Target, a head decoration protein from Phyllobacteriaceae: MPVSTGSYTPGDMYLGNYPLAVRDITVVSGAGVLVRGTVIGQITSGLKYKTALTASADGSQVPRLILAEDVDATSGDVAAKAYCSGDFDAAKLTFGASITAAAFEAACDAADRPIFIKTLA

Starting design, a 70-residue minibinder: SKRRTIQLYLEAKENGELEAFLDEDKPISPRMVEILQALGLEVDPDNMSKKERQAHFNFMMGVIAIMMNQ

Structure prediction before any mutation:
């Protein structure tokens, strides 16, 4: 699926100073209910996503993307959209346990992923 | 910077500080604190349980792997 901009109403989390893009991902069965704006990481085996948590060891502890829609993956895999580029207000994102905005920004910078996290005081 | 963080990681690895970090009975080296803080993690060097150290280690190894594969 090609990356697109502006097609998924980003709400007030998107600050508008870098092109917004989305991609298709799969949220893994058992990931539970994830709200739009949840910071997600990729499980290395199978390349499916769940909430990024520092305690994970399956690869998903590294935050990668921002979920673009609400998802309920409690009982099965769920196809969803996630933002793969843009500048975002840290206060509007939902972070898993022990993941901070600084850690998310560091992980995106490490991967040269064009997701920029702003802390608006 | 990425370069400084990678350098500190390699030094910590050479000096046995990565292995020591996972042992809750050993002090957390200043180098490990600097690495973890550079990666956006909060570190309490006097009050980290084995589970907390393992979580920080897992996160650090994931991000370092990305940096070194670029």
């Amino acid at each position: 699926m090609p990356v697109s901009t502006g097609s998924y109403t980003p709400g007030d989390m998107y600050l508008g100073n870098y092109p917004l893009a989305v991609r298709d991902i799969t949220v893994v069965s058992g990931a539970g209910v994830l709200v739009r704006g949840t910071v997600i990481g990729q499980i290395t085996s199978g390349l499916k996503y769940k909430t990024a948590l520092t305690a994970s060891a399956d690869g998903s502890q590294v935050p990668r993307l921002i979920l673009a829609e609400d998802v309920d993956a409690t009982s099965g895999d769920v196809a969803a959209k996630a933002y793969c580029s843009g500048d975002f207000d840290a206060a509007k994102l939902t972070f898993g346990a022990s993941i901070t905005a600084a850690a998310f920004e560091a992980a995106c910078d490490a991967a040269d992923r064009p997701i920029f996290i702003k802390t608006l005081a | 910077s990425k370069r400084r963080t990678i350098q500190l990681y390699l030094e910590a690895k050479e000096n046995g500080e990565l292995e020591a970090f996972l042992d809750e009975d050993k002090p957390i080296s200043p180098r490990m604190v600097e690495i973890l803080q550079a990666l956006g993690l909060e570190v309490d060097p006097d009050n980290m349980s084995k589970k907390e150290r393992q979580a920080h280690f897992n996160f650090m190894m994931g991000v370092i792997a990305i940096m070194m594969n670029q």

The site combined an alanine-rich target helix, spanning Ala102 to Ala111, with neighboring loops. The binder's fourth helix lay across it, with Phe59 against target Thr54, Pro63, Ile99 and Ala103, while binder Lys2 reached target Asp109 and Asp112. All structures and binding outcomes described here were computed, not measured.

The first mutant, Leu41Phe, was a better predicted binder than the starting design and became the current lead. In this binder loop, leucine had only grazed target Thr54, Ser98 and Ala103. Phenylalanine packed against Ala103, probably because its larger ring reached the flat surface more easily. Binder Asn58 also gained a hydrogen bond to the backbone of target Ala55.

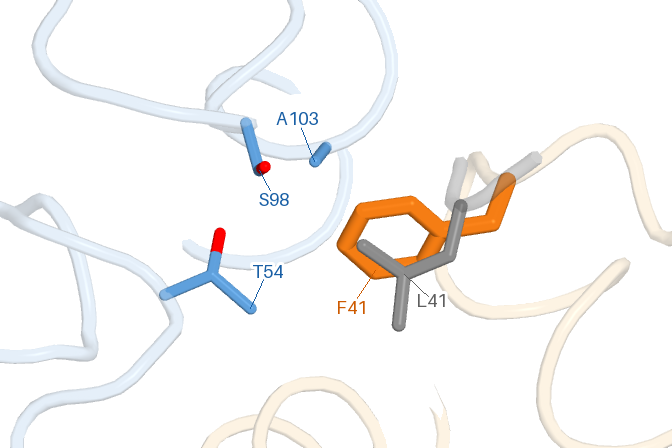
Leu41Phe near target Thr54, Ser98 and Ala103, with the old side chain gray, the new one orange and target residues blue. Throughout, dashed lines are the polar contacts of just the one model drawn; only those that persist from model to model count as bonds in the text.

Ala38Leu+His56Ile+Phe59Trp+Gln70Glu scored far below the current lead in predicted binding. No reliable pose emerged, so there were no new contacts to inspect. Tryptophan may have been too bulky for the space Phe59 occupied, but the other changes could also have been responsible.

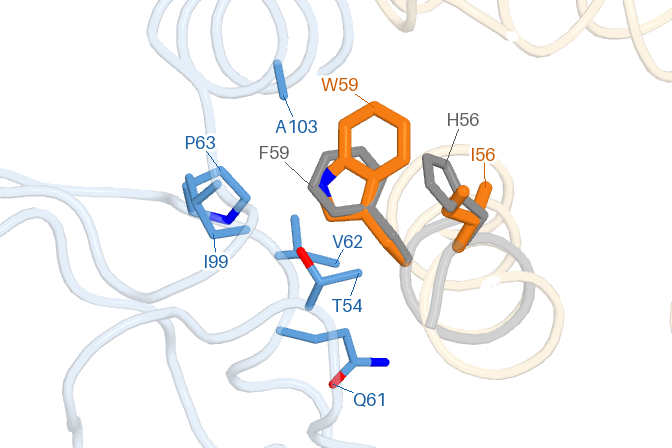
Phe59Trp and His56Ile with target Thr54, Pro63, Ile99 and Ala103.

With Ala55Gly, in the binder's fourth helix, predicted binding was stronger, and the change was kept. Alanine had rested on target Thr54 and Ala55, whereas glycine hardly reached them. However, binder Phe41 now packed on Thr54, suggesting that removing a methyl group let the surfaces settle together.

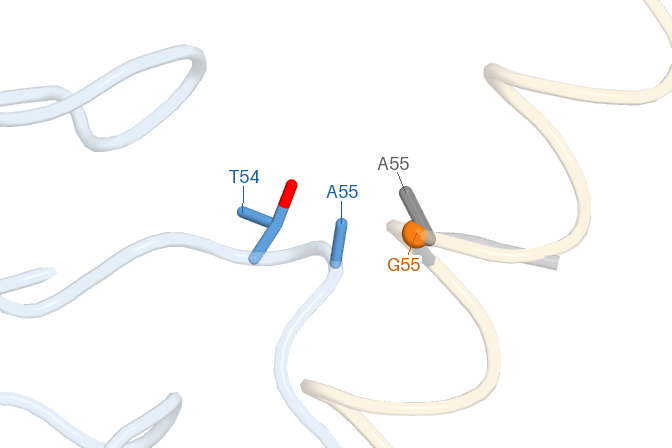
Ala55Gly beside target Thr54 and Ala55.

Lys2Arg+Ile66Leu reduced predicted binding. Arginine, in the first helix, kept the salt bridge to target Asp112 but lost lysine's hydrogen bond to the Ala110 backbone. Leucine, in the fourth helix, traded contact with target Val62 for Ala110. Both changes preserved chemical character while altering shape, and either could have carried the cost.

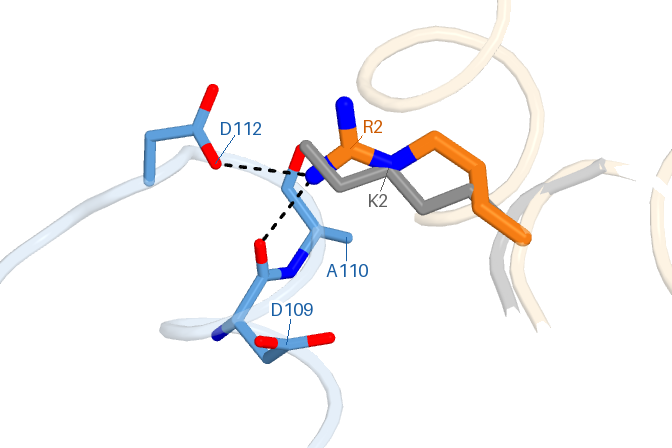
Lys2Arg with target Asp109, Ala110 and Asp112.

Predicted binding was much weaker for Gly40Val+Phe41Leu+Gly62Leu+Val63Asp, which could not be placed confidently on the target. It undid the favorable Phe41 change, put a charge where binder Val63 had met hydrophobic target Val62, and replaced two interface glycines with bulkier residues. Any of these might have disturbed the fit.

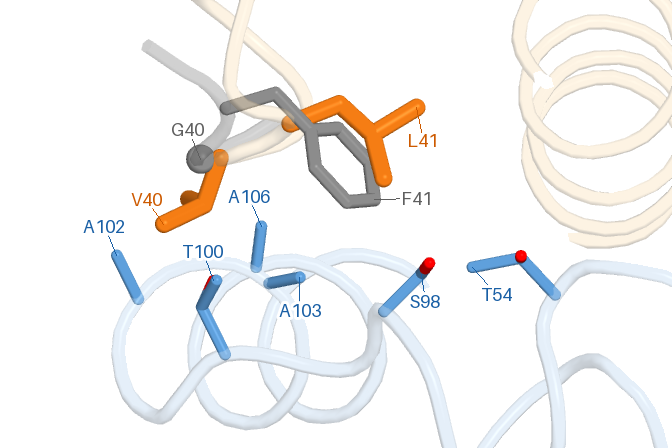
Phe41Leu and Gly40Val laid onto the earlier design's pose, near target Thr54, Thr100 and Ala103.

Lys51Glu+Ile64Met improved predicted binding and became the current lead. Neither of these fourth-helix positions made steady contact with the target before or after, so the contacts did not explain the gain.

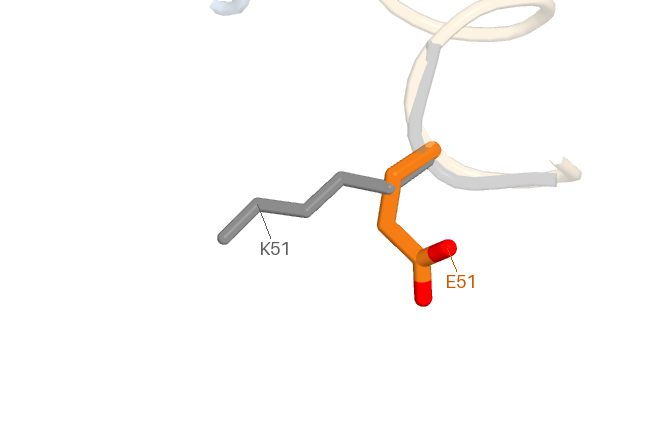
Lys51Glu, with no target residue close enough to be drawn.

Ile6Lys+Lys26Ala+Ala65Lys+Ile66Asp was a better predicted binder, and all four changes were carried forward. Only position 66 touched the target steadily. Isoleucine had packed on target Val62 and Ala111, while aspartate packed on Ala110 and Ala111 and formed a salt bridge with target Arg64. Binder Val63 also gained contact with target Ala107, although Lys2 stopped packing on Ala110. The new charge pair was a plausible source of the gain, but it was never tested alone.

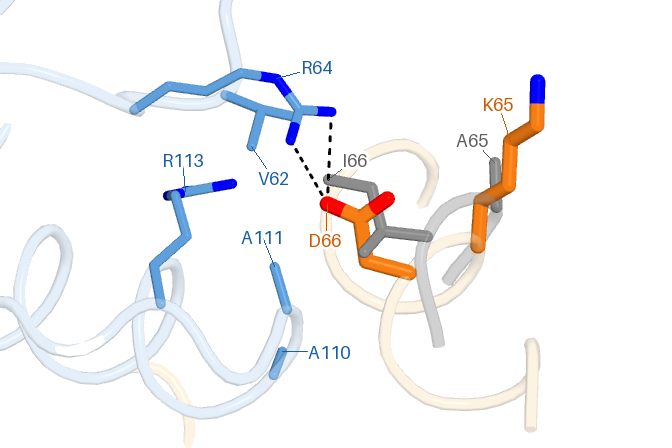
Ile66Asp and Ala65Lys with target Val62, Arg64, Ala110 and Ala111.

Val63Ile made predicted binding much weaker. Isoleucine met the same target residues as valine, Val62 and Ala107, but binder Asn58 no longer packed on target Ser56. The space was probably already full, so that one extra carbon nudged the fourth helix out of position.

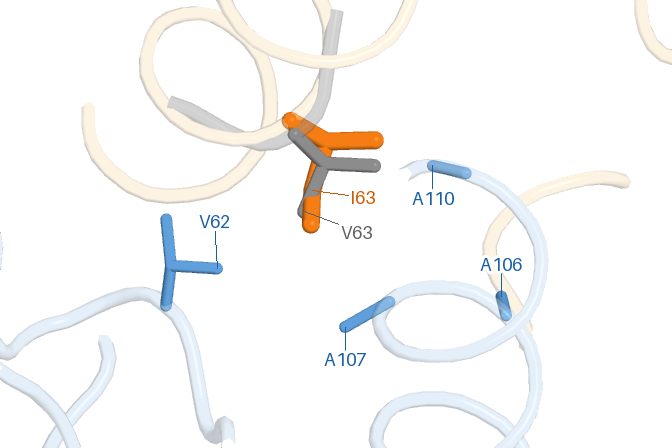
Val63Ile among target Val62, Ala106, Ala107 and Ala110.

For Leu39Gln+Asn58His+Phe59Tyr+Asp66Pro, predicted binding was sharply reduced and the pose was uncertain. The changes removed the Asn58 side chain, which had hydrogen-bonded to the backbone of target Ala55 and Ser56, and the acid paired with target Arg64. Proline also tends to break helices, though its share of the loss could not be separated.

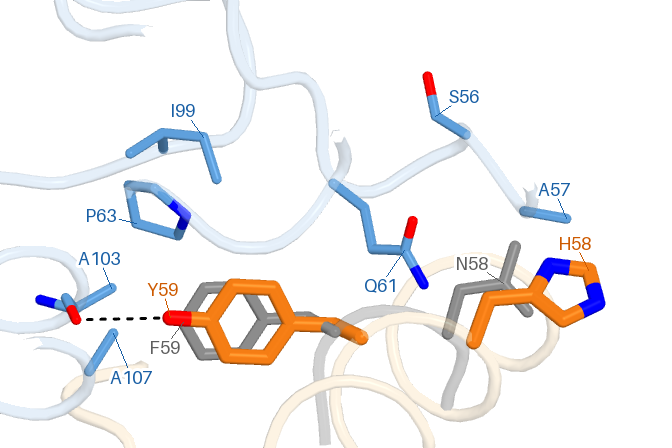
Phe59Tyr and Asn58His with target Ser56, Gln61, Pro63 and Ile99.

Met61Phe+Asp66Glu was a poorer predicted binder. Binder position 61 had no steady target contact in either form. The longer glutamate formed salt bridges with both target Arg64 and Arg113 but gave up packing on Ala110, and binder Lys2 shifted its packing from target Asp109 to Ala110. An added salt bridge thus did not guarantee a gain, although the phenylalanine may have masked one.

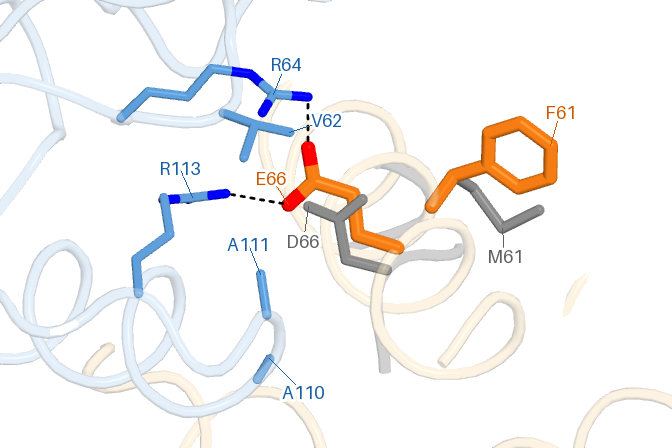
Asp66Glu and Met61Phe with target Arg64, Ala110, Ala111 and Arg113.

Phe59His left predicted binding essentially unchanged, and the current lead kept phenylalanine. Histidine still packed on target Thr54 and Pro63, lost Ile99 and Ala103, and added a hydrogen bond to the Gln61 backbone. The polar contact appeared to compensate for the lost hydrophobic packing.

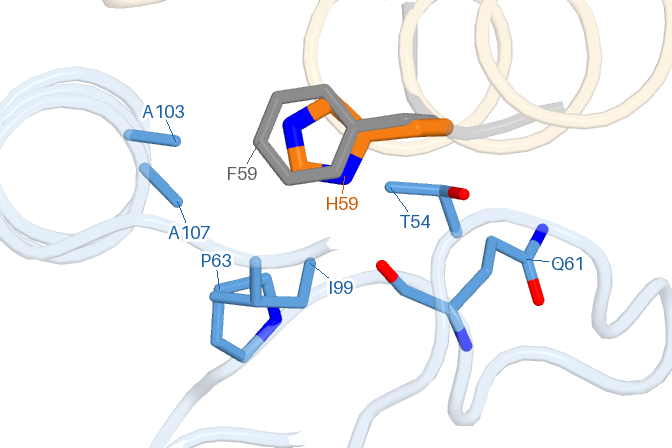
Phe59His with target Thr54, Gln61, Pro63, Ile99 and Ala103.

Leu39Ile+Met67Phe scored far below the current lead in predicted binding. Position 39, in the third helix, still only brushed target Ala102, Ala103 and Ala106, and position 67 still packed on Ala110. Binder Val63, however, lost contact with target Val62. The branched isoleucine or the rigid ring may have shifted the helices, though the contacts explained little of so large a drop.

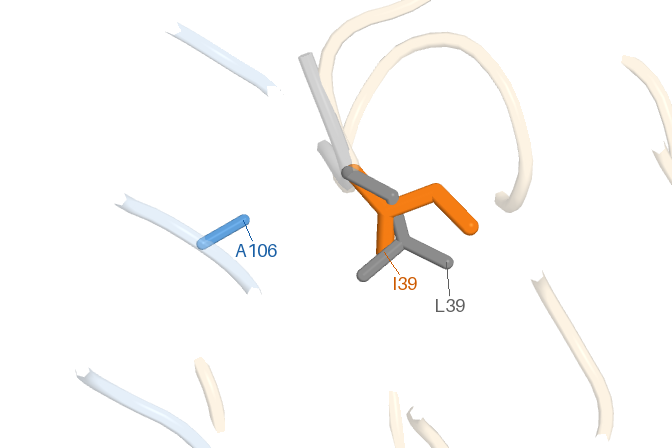
Leu39Ile near target Ala106.

Lys2Arg+Ala38Glu+Gly55Ile+Asp66Asn was a much poorer predicted binder, with no dependable pose. It placed a charge near target Ala106, added bulk where glycine had been favored, and neutralized the partner of target Arg64. Each was a possible cause.

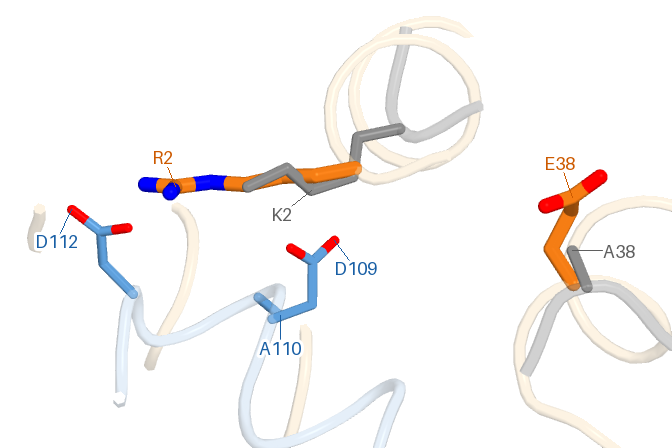
Lys2Arg and Ala38Glu with target Asp109, Ala110 and Asp112.

Predicted binding was weaker with Leu39Phe. In place of leucine's glancing contacts, the residue made a backbone-to-backbone hydrogen bond with target Ala103, but neighboring binder Gly40 lost its bond to target Thr100. The ring probably displaced the turn leading out of the third helix.

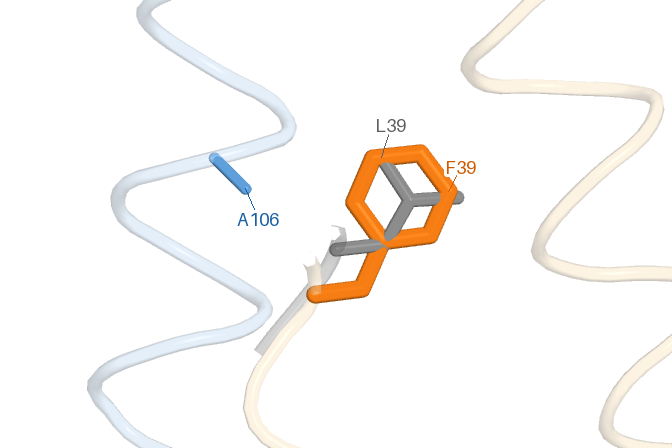
Leu39Phe near target Ala106.

Lys2His+Gly40Ser lowered predicted binding. Histidine, shorter than lysine and mostly uncharged, still hydrogen-bonded to target Asp109 but lost the salt bridges to Asp109 and Asp112. Serine contacted target Ala102 and the Ala103 backbone instead of Thr100, while binder Phe41 came off Ala103. Both the lost charge and the rearranged loop could have mattered.

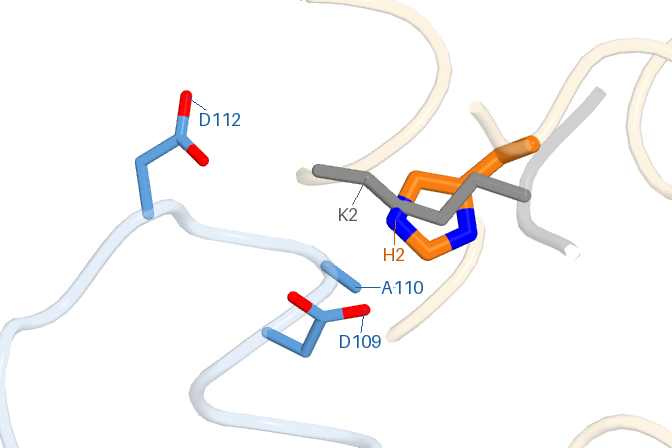
Lys2His with target Asp109, Ala110 and Asp112.

Leu39Met scored below the current lead in predicted binding. Like leucine, methionine only skimmed target Ala102, Ala103 and Ala106, so the contacts offered no explanation. Together with the other replacements here, it suggested that leucine's shape mattered, perhaps for the binder's own packing.

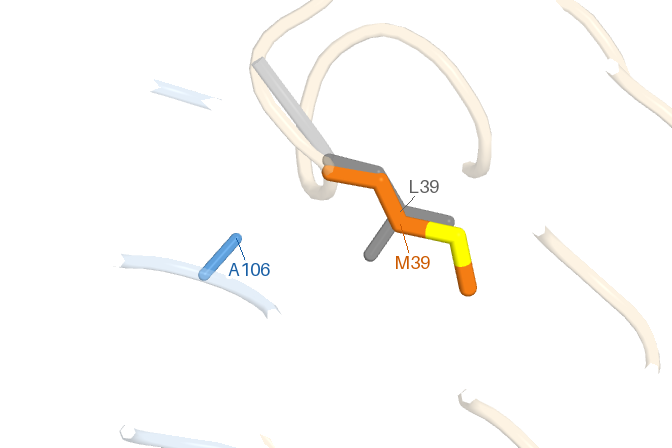
Leu39Met near target Ala106.

With Gly55Asn, predicted binding was reduced. Asparagine packed on target Thr54 and Ala55 more than glycine had, but binder Asn58 lost its hydrogen bonds to the backbone of target Ala55 and Ser56, along with its packing on Ser56. As with the original alanine, a side chain here seemed to act as a spacer.

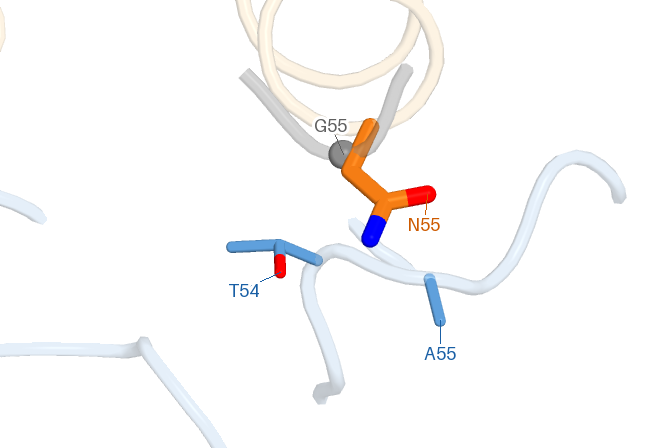
Gly55Asn beside target Thr54 and Ala55.

Lys2Glu+Val63Ile made predicted binding far weaker. Glutamate put a negative charge near target Asp109 and Asp112, replacing the salt bridges with a hydrogen bond to the Ala110 backbone. Isoleucine still packed on target Val62 and Ala107, and binder Gln70 gained a bond to the target Asp109 backbone. Because Val63Ile alone had caused a large drop, the cost of the charge reversal remained unclear.

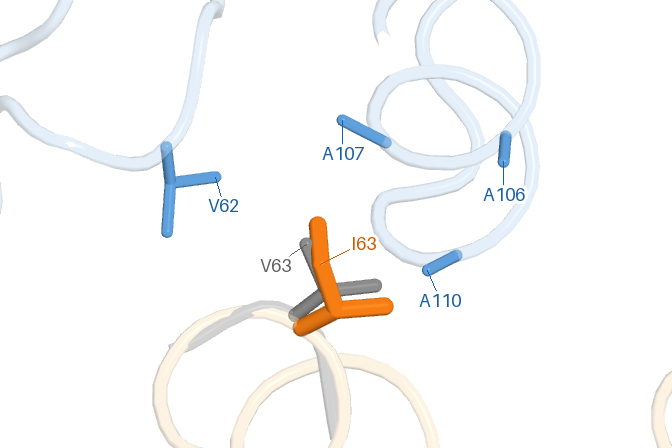
Val63Ile with target Val62, Ala106, Ala107 and Ala110.

The best design overall carried Ile6Lys+Lys26Ala+Leu41Phe+Lys51Glu+Ala55Gly+Ile64Met+Ala65Lys+Ile66Asp. Its predicted binding was far stronger than that of the starting design, and its interface was modelled with confidence.

Final sequence: SKRRTKQLYLEAKENGELEAFLDEDAPISPRMVEILQALGFEVDPDNMSKEERQGHFNFMMGVMKDMMNQ

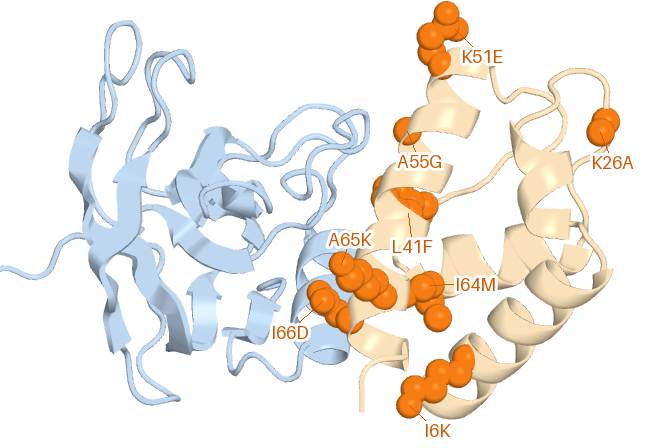
The whole final complex, with the target pale blue, the binder pale orange and side chains that differ from the start as orange spheres.

For this target, the predictions favored a close hydrophobic fit with complementary charges at its edge. They favored phenylalanine at binder position 41, against target Thr54 and Ala103, and a ring at 59, where phenylalanine and histidine served about equally. Valine at 63 suited target Val62 and Ala107, with Met67 resting on Ala110. Glycine at 55 appeared to leave room for binder Asn58 to bond to the target backbone, and binder Gly40 bonded to target Thr100. At the edge, the best design paired binder Lys2 with target Asp109 and Asp112, and binder Asp66 with target Arg64, although neither position was changed in isolation.

The predictions argued against extra bulk at binder positions 55 and 63 and against replacing Leu39, even with another hydrophobic residue. They also cautioned against changing several interface residues at once, and against accepting a new contact that came at the expense of its neighbors.